The surface that this binder covers on ATP synthase subunit delta from Candidatus Cardinium hertigii is mostly helical, with a patch of aromatic and aliphatic side chains bordered by charged and polar ones. The binder is a 64-residue miniprotein that meets it with a helix and a strand. All structures and effects on binding described here are computed predictions, not measurements.

Target sequence: MAEQVDKAVADYVRVFLTHVIQDGLLQPIYQEIIFLQNQFKEVPTLQHVLQNPTVFTAEKRRLLGLLYRSDTPPILKKFIDFLVNQRQASQLRAMLYAFEKAYHVYRGVQSVVLTTAVALPEDCVEKLMEKVKKRFSCKEIKLTQQIDPSVMGGYKLQIGTLQWDKTIKHSLYALQKHLVKGI

Starting binder: GLYIFDWIDDEGKDLRLVYDDEEKEIRLYELIDGEWIEIPITDKLSPHAKGAVRFFKILYLDRN

Predicted starting complex, target first:
């Protein structure tokens, strides 16, 4: 189905989006996604070749390699190669559209949950949210603050499905786990 | 930090992959009776779950 993305590929897009957001690569990835979408528009036979089961996987990989530019992010090449290896090269165009839709949803409003042991001063919260906006390239933050004394100190951020845990509780747990392993 | 991905696989199971950047390891969990229970990563996983694990490893363990 030309307009429907496979459920597994839709899940891969969600994982990929989360990964590139946390690595600060969202904008260069998005620009390359748009470039590739345009290639499918400019070269209609591209989709036909990718949909053709009699075309060898190696030939599909070679064809897609011709579209890469010197600045094409390596992690995007890995995603495309993964789809080819899964025999889902026909899903590439649908993946590009799914990513674009997810990108625009993300750019609208990003939900953030901030957990601390005690309430932070407003200026500290504002500075932290500005760093989140820059890191995740979003326009607005919907902030929910939670007070949880059991974290002892530091903070925990949940940004969509990503969790950054900079609490003292987590650091002590990680250290304890490391020492038990003998390293 | 922890990098968490939750999805429902093709068998209807609620699954969670976690990459622990401090330990450099990936763990898989299933939601059973409201609790996330760690399950082994094996060849007996559904095709969708195996694909998700492989992709997660590509993104987080193969960073070259």
């Amino acid at each position: 189905m030309a307009e429907q993305v496979d459920k597994a590929v839709a899940d891969y897009v969600r994982v990929f989006l989360t990964h590139v957001i946390q690595d600060g690569l969202l904008q260069p990835i998005y620009q390359e996604i748009i470039f590739l979408q345009n290639q499918f528009k400019e070269v209609p036979t591209l989709q036909h070749v990718l949909q053709n089961p009699t075309v060898f996987t190696a030939e599909k990989r070679r064809l897609l390699g011709l579209l890469y530019r010197s600045d094409t992010p390596p992690i995007l090449k890995k995603f495309i190669d993964f789809l080819v290896n899964q025999r889902q090269a026909s899903q590439l165009r649908a993946m590009l559209y799914a990513f674009e839709k997810a990108y625009h949803v993300y750019r609208g409003v990003q939900s953030v949950v901030l957990t601390t042991a005690v309430a932070l001063p407003e200026d500290c919260v504002e500075k932290l949210m500005e760093k989140v906006k820059k890191r995740f390239s979003c326009k607005e933050i919907k902030l929910t603050q939670q007070i949880d004394p059991s974290v002892m100190g530091g903070y925990k951020l949940q940004i969509g499905t990503l969790q950054w845990d900079k609490t003292i509780k987590h650091s002590l747990y990680a250290l304890q786990k490391h020492l038990v392993k003998g390293i | 930090g922890l990098y968490i991905f939750d999805w429902i696989d093709d068998e209807g199971k609620d699954l969670r992959l976690v990459y622990d950047d401090e330990e450099k390891e990936i763990r898989l969990y299933e939601l059973i009776d409201g609790e996330w229970i760690e399950i082994p990563i094996t060849d007996k996983l559904s095709p969708h779950a195996k694909g998700a694990v492989r992709f997660f490893k590509i993104l987080y363990l193969d960073r070259n």

The binder's helix lays F55, F56, I58 and L59 across the patch, while its first strand runs past target K7, R14 and Q22. Each trial alters the working design, meaning the best binder so far.

Trial 1 makes the replacement F55Y in the binder's helix, where the phenylalanine rests against target Y12, V15, F16, F79 and F82. With F55Y in place, the binder is predicted to fall far short of the working design. The variant has no reliable modelled placement. A likely reason is that tyrosine brings a hydroxyl into a greasy pocket, where it sheds water without gaining a hydrogen-bond partner.

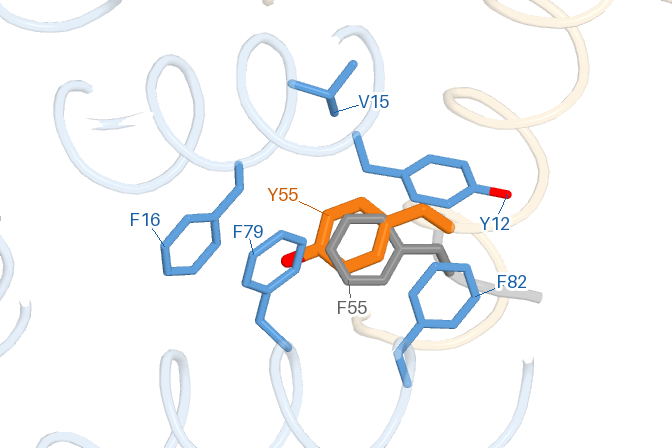
F55Y is shown with the old side chain gray, the new one orange, and target Y12, V15, F16, F79 and F82 blue. Dashes in these pictures mark polar contacts in a single prediction; some don't hold up in repeat predictions, and the text doesn't count them.

Trial 2 moves one helical turn along to L59F. The leucine touches target V15, F16, H19 and I75, and its backbone hydrogen-bonds to H19. The predicted effect is a much looser hold, with no dependable docking. The rigid ring may be too bulky for a space that accommodates leucine.

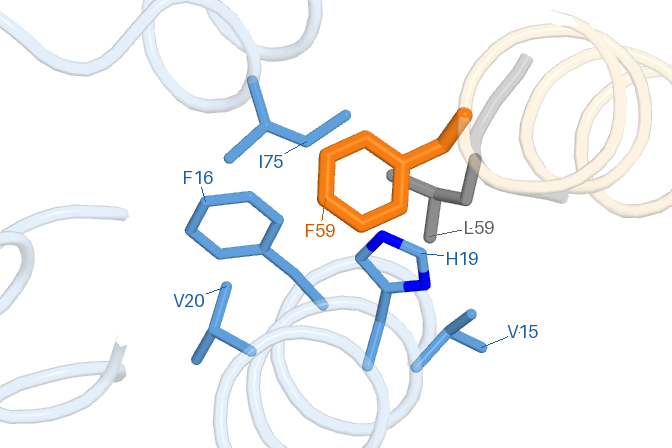
L59F is overlaid on the earlier pose beside target V15, F16, H19, V20 and I75.

Trial 3, I4K/E22D, alters a strand residue and a loop residue, neither in steady contact with the target. The pair is predicted to leave binding about unchanged, and it is not kept. Binder K4 only grazes target Q158 and T161, and D22 finds no lasting partner, so presumably neither adds much.

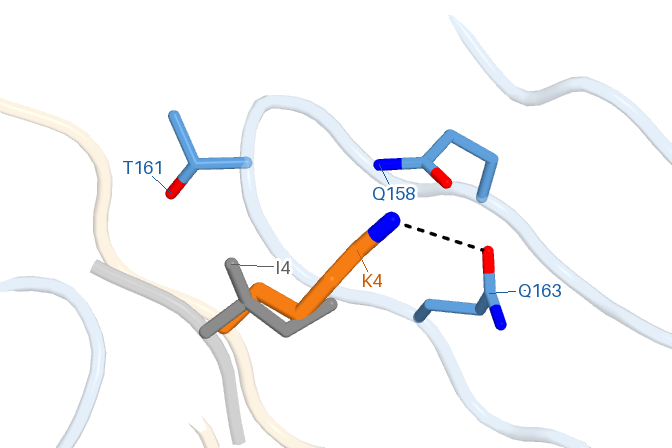
I4K is shown near target Q158, T161 and Q163.

Trial 4 is F55L/I58L. Binder F55 occupies the aromatic pocket, while I58 leans on target K78 and F82. In the model, the pair makes the binder stickier, and both replacements enter the working design. L55 keeps target Y12, V15, F79 and F82 but loses F16, and L58 keeps only K78. Binder H48 trades target K7 for Y12, R54 stops packing against target F82, and R63 gains a backbone hydrogen bond to target K78. The leucines may let the helix settle differently, though neither can be credited alone.

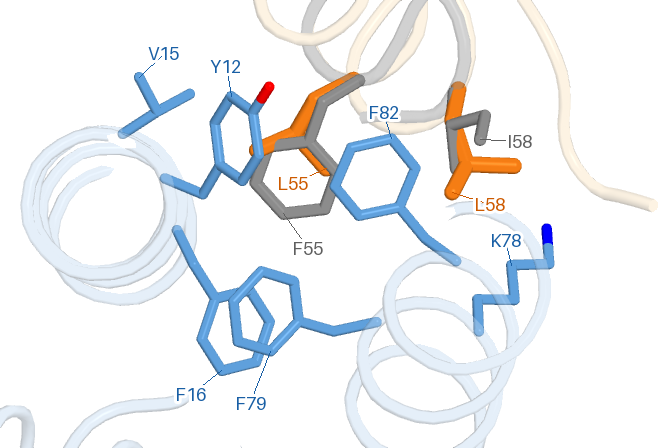
F55L/I58L is shown with target Y12, V15, F16, K78, F79 and F82.

Trial 5 is D6I/Y60V. Strand residue D6 makes a backbone hydrogen bond to target R14, and helix residue Y60 lies against target H19 and hydrogen-bonds to Q22. If these replacements go ahead, the working design is expected to remain by far the better binder. The variant cannot be placed reliably. Valine lacks tyrosine's reach and hydroxyl, and removing a negative charge near R14 could also hurt.

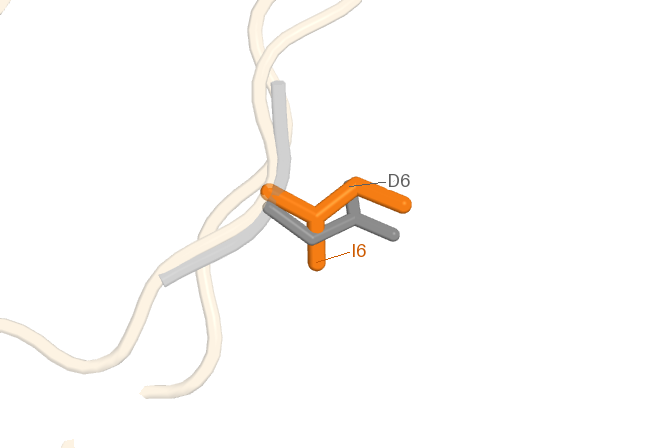
D6I is overlaid on the earlier pose, with no target residue close enough to draw.

Trial 6 is F5E/L55R/L59M. Binder F5 touches target D11, R14 and V15, while L55 and L59 cover the hydrophobic patch. Placed in the working design, the trio shifts predicted binding sharply for the worse, leaving no trustworthy arrangement of the complex. Burying arginine among aromatic rings and bringing glutamate near target D11 are both plausible costs, but the three effects cannot be separated.

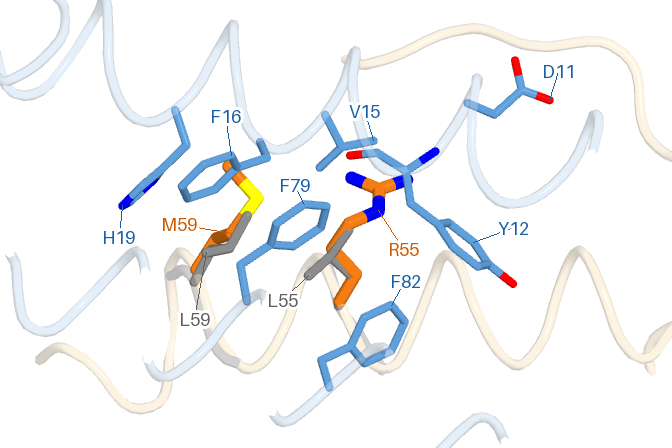
L55R/L59M is overlaid on the earlier pose near target Y12, V15, F16, H19, F79 and F82.

Trial 7 puts H48V/G51V in the helix. H48 contacts target A8 and hydrogen-bonds to D11 and Y12, while G51 brushes target Y12, F82 and Q86. With both valines in place, the binder is predicted to underperform the working design badly, and its position becomes uncertain. Valine cannot reproduce histidine's side-chain hydrogen bonding, and at position 51 it may crowd the target.

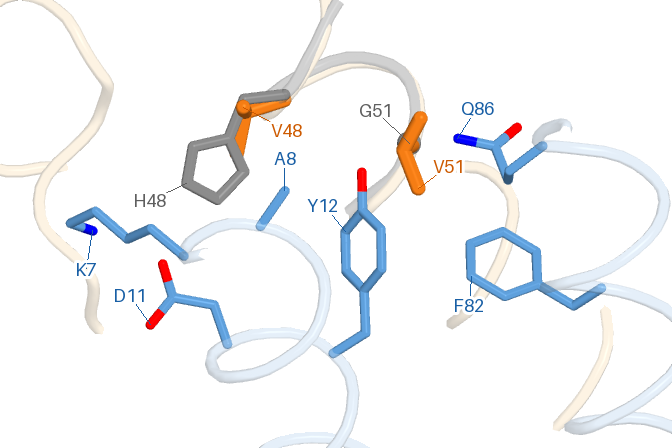
H48V/G51V is overlaid on the earlier pose with target K7, A8, D11, Y12, F82 and Q86.

Trial 8, Y3N/F5T/Y60N, exchanges three aromatics for small polar residues. Y3 touches target Q22, F5 touches D11, R14 and V15, and Y60 touches H19 and Q22. The computed hold on the target is looser. N3 still meets Q22 and T5 meets V15 and T18, but N60 scarcely reaches H19, and binder H48 loses its hydrogen bonds. The smaller side chains probably cover the edge of the site less well.

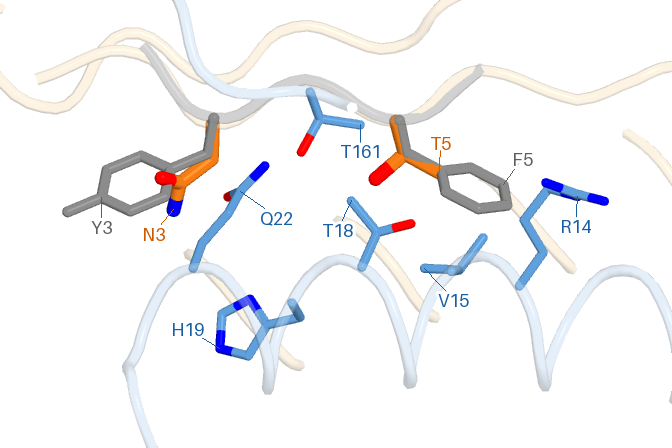
Y3N/F5T is shown with target R14, V15, T18, H19, Q22 and T161.

Trial 9 is I8H, at a strand position whose backbone hydrogen-bonds to target K7. The replacement is predicted to strengthen binding and is carried forward. H8 keeps the same bond, while binder I4 gains contact with target Q163 and R63 loses its bond to target K78. These contacts do not clearly explain the gain.

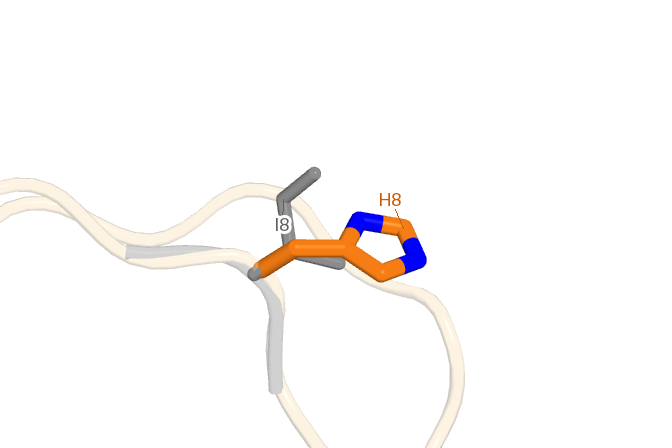
I8H is shown with no target residue close enough to draw.

Trial 10 is G51N, at the helix glycine that lightly touches target Y12, F82 and Q86. In the model, it renders the binder far less sticky, with no settled position on the target. Together with the earlier variant containing valine here, this suggests that the helix passes too close to the target to fit such side chains.

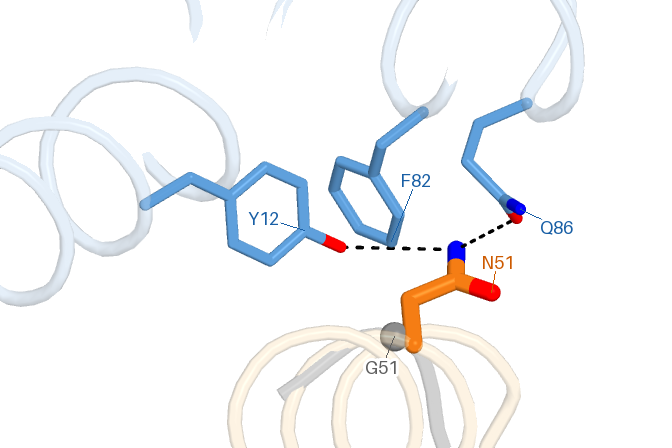
G51N is shown beside target Y12, F82 and Q86.

Trial 11 is F56W/L58Q, at helix residues resting on target V15 and K78, respectively. If the pair goes ahead, the working design is expected to bind much better than the variant. W56 still touches V15, but Q58 only skims K78 and F82, and binder F5 and H48 both lose their links to target D11. Extra bulk at 56 or lost hydrophobic packing at 58 may unseat the helix.

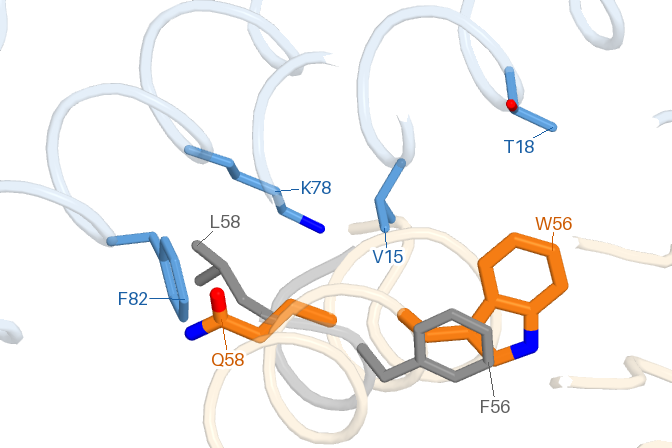
F56W/L58Q is shown with target V15, T18, K78 and F82.

Trial 12, H8V, revisits the strand residue bonded through its backbone to target K7. Placed in the working design, it shifts predicted binding unfavorably. The bond survives and binder W7 even gains contact with target D11, so the contacts offer no explanation. Since histidine outdoes both isoleucine and valine, this position may prefer a polar side chain to a branched, greasy one.

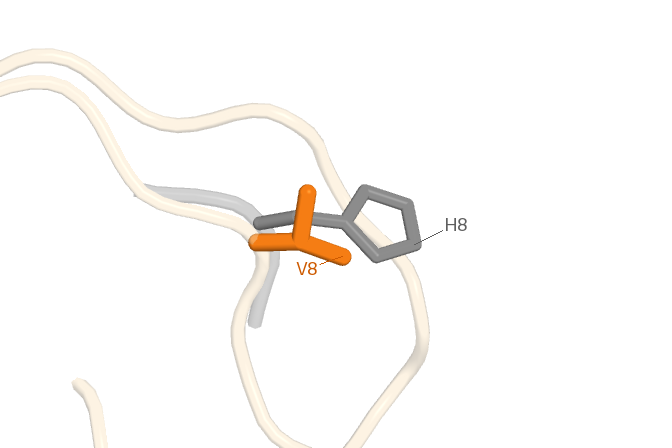
H8V is shown with no target residue near enough to include.

Trial 13 is A52M, at a helix alanine that only just reaches target Y12. With methionine in place, the binder is predicted to outbind the working design, which it now replaces. M52 nestles against target D11, Y12 and V15, while binder F5 exchanges target D11 for T161 and H48 loses its backbone bond to target Y12. The larger side chain probably fills space that alanine leaves empty.

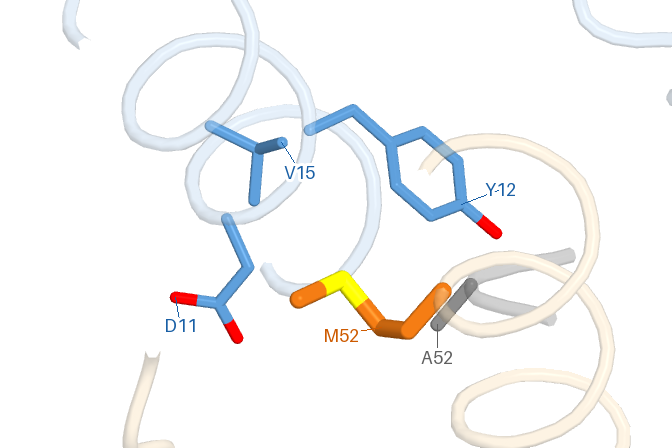
A52M is shown with target D11, Y12 and V15.

Trial 14 is Y3P/W7F/D62N. On the strand, Y3 rests on target Q22 and W7 grazes D11 and R14, while loop residue D62 brushes target K78. The predicted result is a looser hold. P3 hardly reaches Q22, and F7 and N62 make only glancing contacts. Proline may cost packing and disturb the strand, although its effect is not isolated.

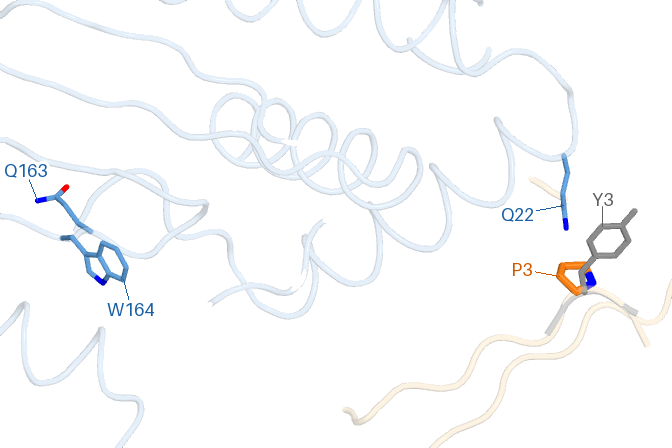
Y3P is shown near target Q22, Q163 and W164.

Trial 15 is D21S/K50L/M52V. Loop residue D21 and helix residue K50 have no steady target partners, whereas M52 touches target D11, Y12 and V15. The combination is predicted to strengthen binding, and all three replacements are kept. V52 retains only Y12, and S21 and L50 make no lasting contact. Binder F5 returns from target T161 to D11, and L58 picks up target F82. Valine may fill the gap while letting its neighbors seat better, but the other two replacements could contribute indirectly.

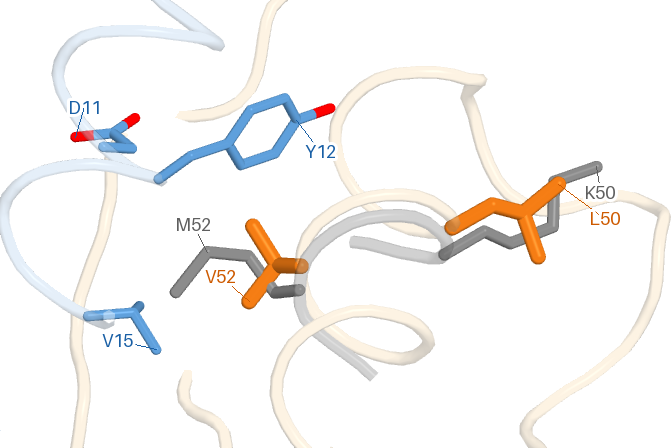
K50L/M52V is shown with target D11, Y12 and V15.

The best design overall carries I8H/D21S/K50L/A52V/F55L/I58L and is predicted to bind far better than the starting binder, with a confidently modelled interface.

Final binder: GLYIFDWHDDEGKDLRLVYDSEEKEIRLYELIDGEWIEIPITDKLSPHALGVVRLFKLLYLDRN

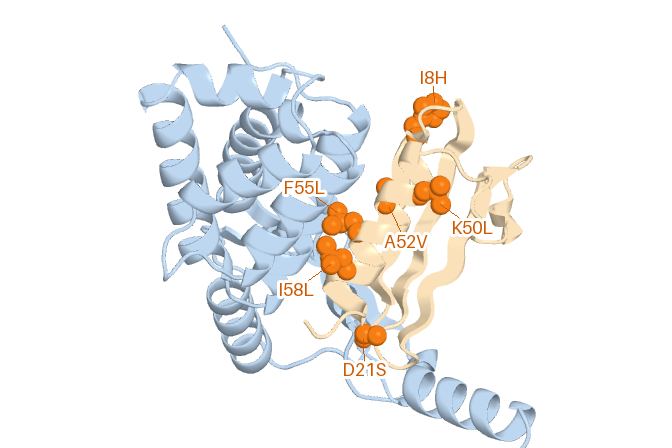
The final complex shows the target in pale blue, the binder in pale orange, and side chains that differ from the start as orange spheres.

For this target, the predictions favor a helix that presents moderately sized hydrophobic side chains. Leucines at binder positions 55, 58 and 59 cover the patch around target V15, F16, F79 and F82, supported by F56 and by valine or methionine at 52 against target Y12. Glycine is favored at 51. Around this core, the best model keeps hydrogen bonds from binder H48 to target D11 and from binder R54 to target Q86, along with aromatics at binder positions 3, 5 and 60. The strand adds backbone hydrogen bonds to target K7, R14 and Q163, with histidine preferred at binder position 8.

The clearest things to avoid are tyrosine at 55, phenylalanine at 59 and asparagine at 51, each of which alone greatly weakens predicted binding. With less certainty, the combined replacements also argue against putting charged or polar groups on the hydrophobic patch and against shrinking the aromatics along its rim.